Researcher: The target is a farnesoic acid O-methyl transferase domain-containing protein from Patella caerulea, possibly just one domain: MVSMYNSWITFTVCCMVLTKCEIIYLGASSPYMEFRNIEQQESKLVWIKGCKDGVVGLFESVNISSLVFELVIGGWGNTITAIRIHSPINSQVYARDKMLMLIPNEYTPFWIKWTRTTVYIRPGTIDNNGPVIQWTRNDTISIRYMAFRTGTQCPLKYALDLSCSRVDVTRHA

The starting nanobody, numbered sequentially, is: QVQLQESGGGLVQAGGSLRLSCAASGSVLSLGMLLWYRQAPGKQREWVATMYRGGYKFYASSVEGRFTLSRDNAKNTVYLQMNSLKPEDTAVYYCNLARGMRFYWGQGTQVTVSS

Where does it sit?

Modeller: Its CDR3 covers target Trp47, Pro109 and Thr125 and pairs with the backbone around target Arg166 and Asp168. CDR2 meets the target loop from Lys98 to Pro104. All structures and binding effects here are computed; no binder has been made or tested.

Researcher: Take the CDR3 swaps p.Arg99Tyr and p.Met101Phe. Arg99 grazes target Glu106, while Met101 rests against target Trp47, Tyr107 and Cys164. Do they give better affinity?

Modeller: No, predicted affinity is far poorer. No reliable pose emerges. Two rigid rings may fit less easily than flexible chains, but neither swap is isolated.

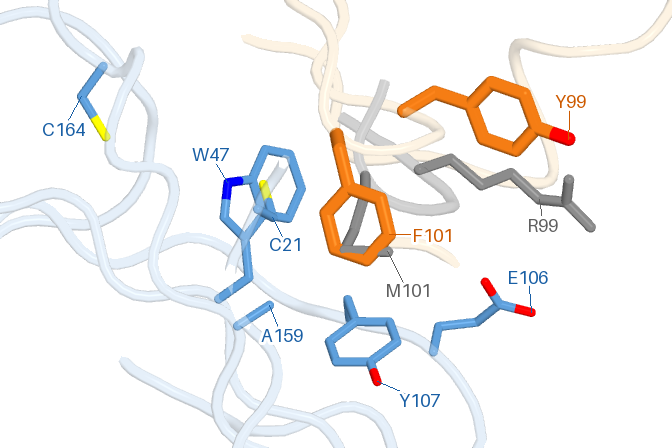
Binder p.Met101Phe and p.Arg99Tyr near target Trp47, Glu106 and Tyr107, with old side chains gray, new ones orange and target residues blue. The close-ups each come from a single predicted structure, whose polar contacts are dashed; a bond that most other predictions lack is treated as absent in the text.

Researcher: The next candidate has p.Leu31Ser and p.Leu35Thr in CDR1, with p.Met101Pro and p.Phe103Ser in CDR3. Leu31 skims target Ile103 and Glu106, Leu35 meets target Gly124, and Met101 and Phe103 share target Trp47. Is it an improvement?

Modeller: No, it's a large predicted step backward, with no dependable placement. Proline lacks a backbone NH, which could disrupt pairing with target Arg166.

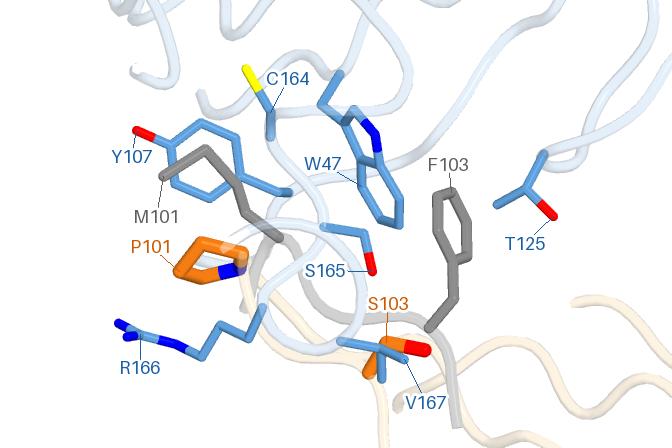
Binder p.Phe103Ser and p.Met101Pro beside target Trp47, Thr125 and Arg166.

Researcher: Consider p.Phe58Tyr in CDR2, plus p.Gly100Tyr, p.Phe103Ile and p.Tyr104Lys in CDR3. In order, the old residues touch target Lys98 and Met99, Glu106, the Trp47 patch, and Asp168. Would this be a step backward?

Modeller: Yes, predicted binding worsens greatly. The pose is uncertain; perhaps tyrosine crowds the spot where glycine's backbone bonds to target Glu106.

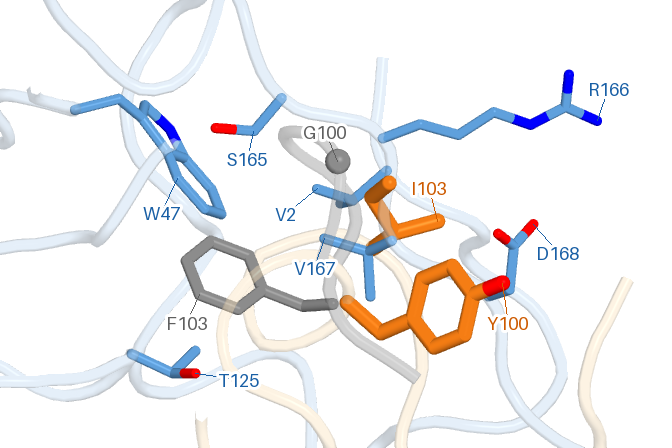
Binder p.Phe103Ile and p.Gly100Tyr, laid onto the parent's pose, near target Trp47, Thr125 and Asp168.

Researcher: What about p.Leu31Phe, p.Arg53Gly, p.Tyr56Asp and p.Ala98Thr? Leu31 is peripheral, CDR2's Arg53 lies against target Ile103 and Pro104, Tyr56 against target Met101, and CDR3's Ala98 against target Trp47 and Pro109. Better affinity?

Modeller: No, poorer in the prediction. Thr98 only brushes target Pro109, and the other three make no lasting contact. Framework Tyr37 also loses its hydrogen bonds to target Thr125 and Ile126. The accumulated losses probably explain it.

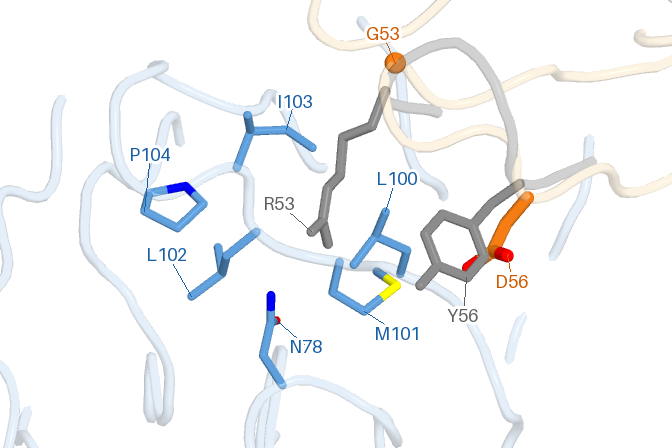
Binder p.Arg53Gly and p.Tyr56Asp beside target Met101, Ile103 and Pro104.

Researcher: Both residues replaced by p.Leu31Arg and p.Arg99His lightly touch target Glu106. Is that candidate an improvement?

Modeller: No, it's a predicted setback. His99 hydrogen-bonds to that glutamate and Arg31 grazes it, but binder contacts with target Thr170 and a backbone bond to target Arg166 disappear. The new bond apparently doesn't compensate.

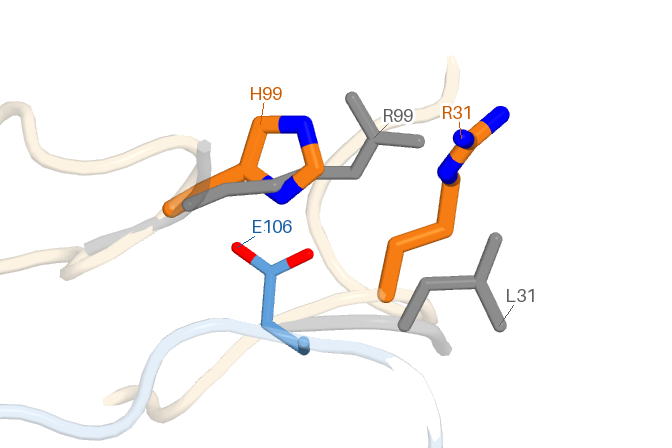
Binder p.Leu31Arg and p.Arg99His near target Glu106.

Researcher: Would p.Arg53Leu with p.Met101Phe be a step backward? Arg53 sits on target Ile103 and Pro104, and Met101 by target Trp47 and Tyr107.

Modeller: Yes, modelled binding is much worse, without a trustworthy pose. Phe101 recurs from the first candidate, which casts suspicion on it without isolating it.

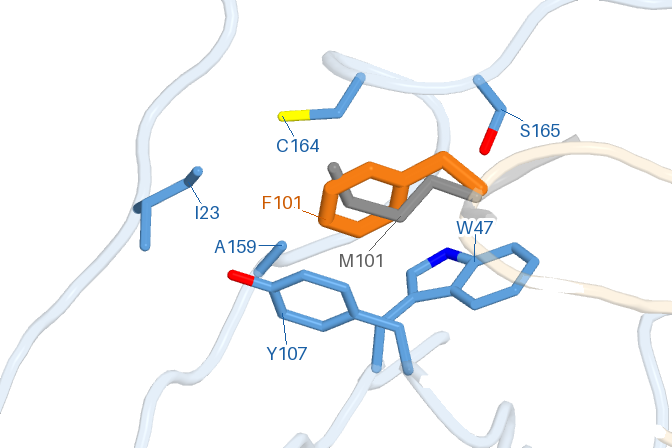
Binder p.Met101Phe among target Ile23, Trp47, Tyr107 and Ala159.

Researcher: Next come p.Gly32Phe, p.Arg53Trp, p.Arg102Leu and p.Phe103Thr. CDR1's Gly32 and CDR2's Arg53 border target Ile103, CDR3's Arg102 forms a salt bridge with target Asp168, and Phe103 covers target Trp47. Does affinity rise?

Modeller: No, computed affinity falls sharply. No clear pose remains. Leucine cannot keep the salt bridge, and two new rings might crowd the target loop.

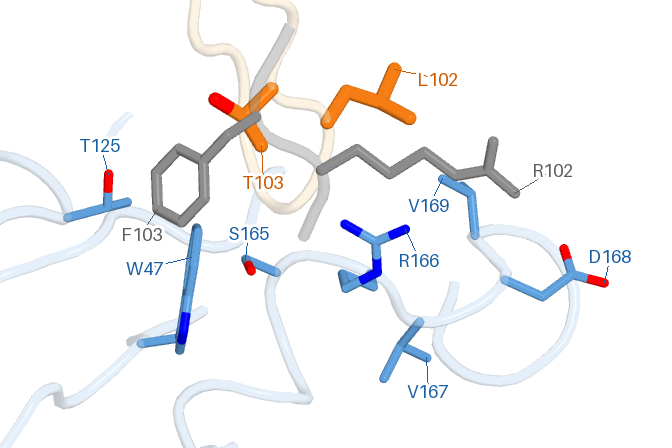
Binder p.Phe103Thr and p.Arg102Leu near target Trp47, Arg166 and Asp168.

Researcher: In CDR3, Asn96 hydrogen-bonds to target Thr125, which Phe103 also touches. Is p.Asn96Gln with p.Phe103Trp an improvement?

Modeller: No, a major predicted step backward, with the placement unresolved. Enlarging both side chains may overfill the space around that threonine.

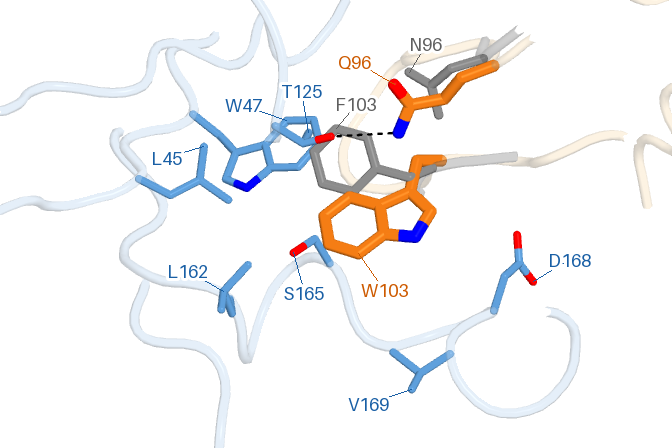
Binder p.Phe103Trp and p.Asn96Gln around target Leu45, Trp47 and Thr125.

Researcher: In CDR2, p.Arg53His replaces the contact with target Ile103 and Pro104, and p.Tyr59His changes a residue with no stable contact. A step backward?

Modeller: Yes, predicted binding worsens. His53 keeps both partners and His59 has none, yet the binder loses packing on target Pro109 and Thr125. The local contacts don't explain why.

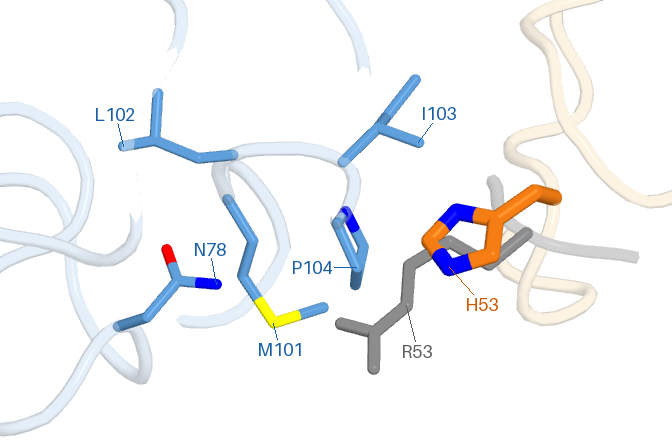
Binder p.Arg53His beside target Ile103 and Pro104.

Researcher: Leu35 rests on target Gly124, and Asn96 bonds to target Thr125. Do p.Leu35Tyr and p.Asn96Asp give better affinity?

Modeller: No, expected affinity is far poorer, and no convincing pose appears. Added bulk and a possibly buried charge may suit this loop badly.

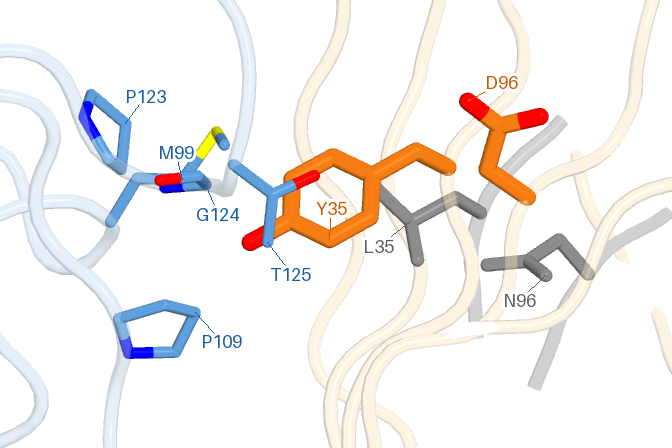
Binder p.Leu35Tyr and p.Asn96Asp near target Pro123, Gly124 and Thr125.

Researcher: Now p.Arg53Gly with p.Phe103Ser. Arg53 touches target Ile103 and Pro104. Phe103 contacts target Leu45, Trp47, Pro109 and Thr125, among others, and pairs with the backbone of target Arg166 and Asp168. An improvement?

Modeller: Yes, a predicted improvement, and it becomes the parent sequence. Gly53 makes no firm contact, while Ser103 hydrogen-bonds to target Thr125. Binder Tyr37 reaches target Asn128, and framework contacts with target Thr170 lapse. Smaller side chains may let the binder settle differently. Both swaps also appear in earlier, poorer candidates, so context seems to matter.

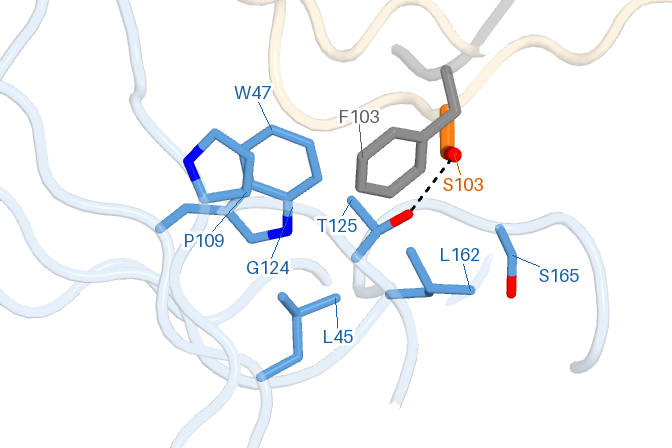
Binder p.Phe103Ser among target Trp47, Pro109 and Thr125.

Researcher: On that parent, take p.Leu35Ile, p.Tyr52Arg, p.Tyr56Phe and p.Ala98Asn. Leu35 skims target Pro123 and Gly124. CDR2's Tyr52 bonds to the backbone of target Met99 and Met101, Tyr56 touches that Met101, and Ala98 meets target Trp47 and Pro109. Would this be a step backward?

Modeller: No, it's a large predicted step forward, and all four carry into the parent sequence. The pose shifts. Arg52 hydrogen-bonds to the backbone of target Lys98, Met101 and Leu102, and Phe56 lies against that lysine. Asn98 keeps alanine's partners, while Ile35 just grazes target Gly124. Arginine's multiple donors plausibly suit the loop's carbonyls, though the four swaps share the credit.

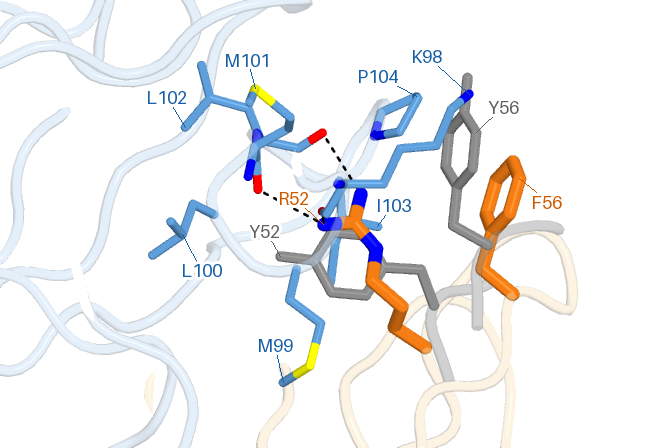
Binder p.Tyr52Arg and p.Tyr56Phe along target Lys98, Met101 and Leu102.

Researcher: Asn98 now sits on target Trp47 and Pro109, and Ser103 bonds to target Thr125. Do p.Asn98Leu and p.Ser103Ile give better affinity?

Modeller: No, modelled affinity is poorer. Leu98 moves to target Gly124 and Thr125, and Ile103 restores backbone pairing with target Arg166 and Asp168. But binder Met101 leaves target Ile23 and Ala159, suggesting that the pairing costs a more useful fit.

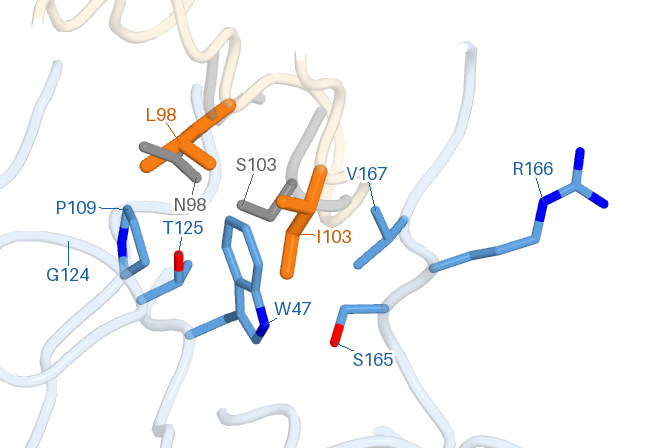
Binder p.Ser103Ile and p.Asn98Leu near target Trp47, Thr125 and Arg166.

Researcher: Arg52 holds the target's Lys98 loop, and Arg102 now bonds to the backbone of target Cys164. Is p.Arg52Ser with p.Arg102Glu an improvement?

Modeller: No, it's predicted to be far worse, with no reliable pose. Serine is probably too short to span the loop, and glutamate's side chain cannot donate a hydrogen bond to a carbonyl.

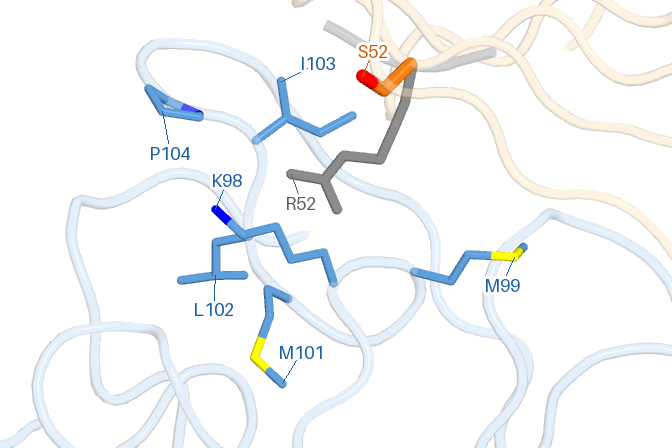
Binder p.Arg52Ser, laid onto the parent's pose, beside target Lys98, Met101 and Leu102.

Researcher: Gly53 only skirts target Ile103, and Arg99 brushes target Trp47 and Glu106. Would p.Gly53Glu with p.Arg99Thr set the binder back?

Modeller: Yes, computed binding worsens greatly, and the placement is uncertain. Those faint contacts explain little, though making the binder more negative near target Glu106 could hurt.

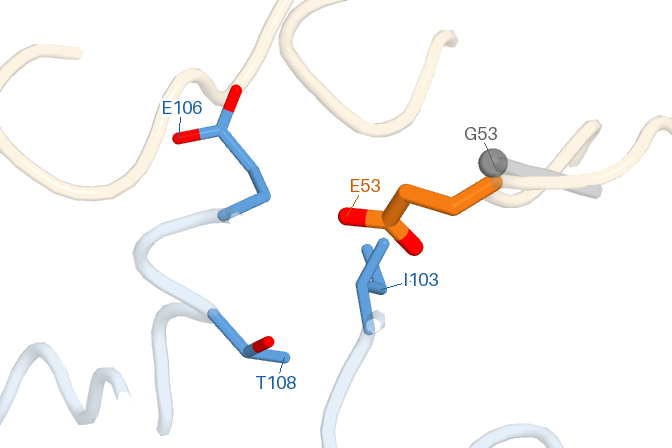
Binder p.Gly53Glu, laid onto the parent's pose, near target Ile103, Glu106 and Thr108.

Researcher: What about p.Arg52Tyr with p.Met101Phe? Arg52 has its backbone partners, and Met101 nestles among target Ile23, Trp47, Tyr107 and Ala159. Better affinity?

Modeller: No, predicted affinity drops. Phe101 keeps those neighbours but loses methionine's backbone bond to target Ser163. Tyr52 bonds to target Met99 and Met101, the pose shifts, and Phe56 leaves target Lys98. So the ring can fit, and the altered CDR2 grip may be part of the cost.

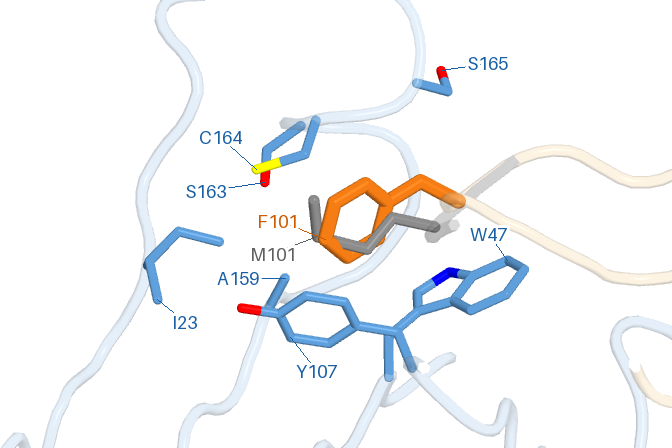
Binder p.Met101Phe among target Ile23, Trp47, Tyr107 and Ser163.

Researcher: Consider p.Met33Gln in CDR1, with p.Thr50Asn, p.Arg52Phe and p.Phe58Leu in CDR2. Met33 covers target Ile103, Pro109 and Pro123, Thr50 and Phe58 flank target Met99, and Arg52 bonds to that loop. An improvement?

Modeller: No, a large step backward in the prediction. The pose moves, and Gln33 keeps target Pro109 and bonds to target Gly124. Asn50 barely reaches target Pro123, while Phe52 and Leu58 touch only target Met99. Losing both nonpolar cover and arginine's hydrogen bonds is the likely cause.

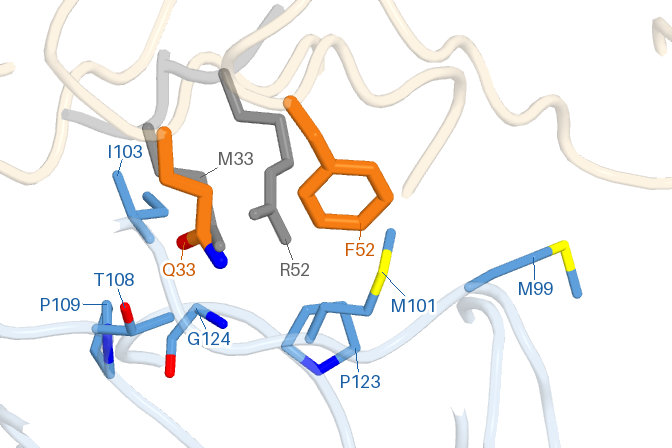
Binder p.Met33Gln and p.Arg52Phe near target Met99, Pro109 and Gly124.

Researcher: Take p.Leu31Phe, p.Ile35Asn, p.Arg52Leu and p.Arg102Met. Leu31 grazes target Glu106, Ile35 grazes target Gly124, and both arginines bond to target backbone. A step backward?

Modeller: Yes, expected binding worsens. Phe31 and Met102 make only glancing contacts, Asn35 has no lasting one, and Leu52 lies against target Met101 and Ile103. Arg99 gains a salt bridge to target Glu106, which apparently cannot replace the lost hydrogen bonds.

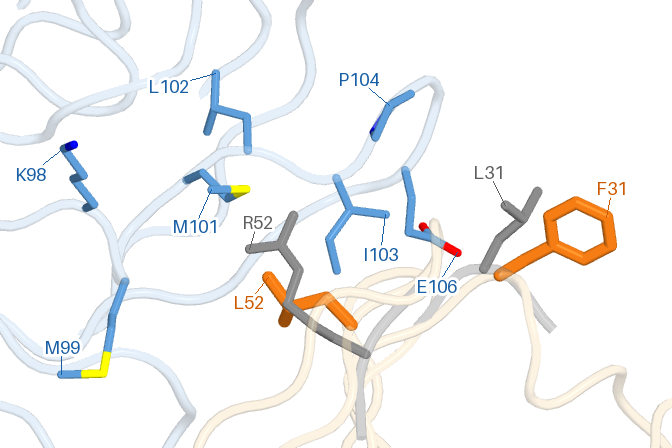
Binder p.Arg52Leu and p.Leu31Phe near target Met101, Ile103 and Glu106.

Researcher: Which design comes out best overall?

Modeller: The one carrying p.Leu35Ile, p.Tyr52Arg, p.Arg53Gly, p.Tyr56Phe, p.Ala98Asn and p.Phe103Ser. Its interface is confidently modelled, and it is predicted to bind far better than the start: QVQLQESGGGLVQAGGSLRLSCAASGSVLSLGMLIWYRQAPGKQREWVATMRGGGFKFYASSVEGRFTLSRDNAKNTVYLQMNSLKPEDTAVYYCNLNRGMRSYWGQGTQVTVSS

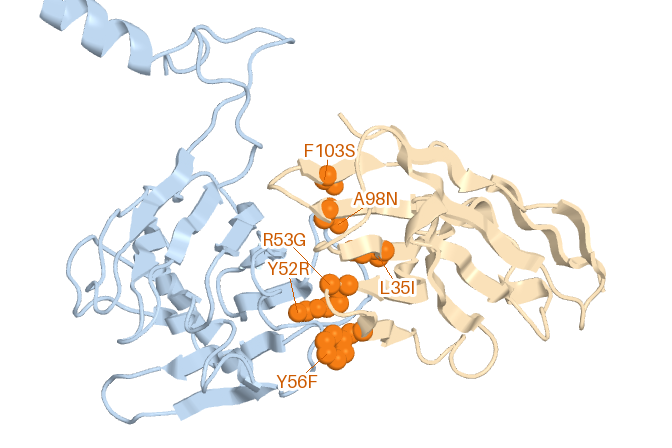
The final complex, with the target pale blue, the binder pale orange and side chains that differ from the start as orange spheres.

Researcher: What does this target want from a binder?

Modeller: The predictions favor Arg52 bonding to the backbone of the target's Lys98 loop, with Phe56 and Phe58 packed alongside and nonpolar Met33 over target Ile103, Pro109 and Pro123. In CDR3, they favor flexible Met101 among target Ile23, Trp47, Tyr107 and Ala159, Arg102 bonding to target Cys164, and small, polar Ser103 at target Thr125, paired with Gly53 in CDR2.

They argue against replacing Arg52 or Arg102, putting a ring at binder position 101, adding bulk around target Gly124 and Thr125, or chasing backbone pairing with target Arg166 and Asp168. Since every candidate combines swaps, each single-position preference remains an inference.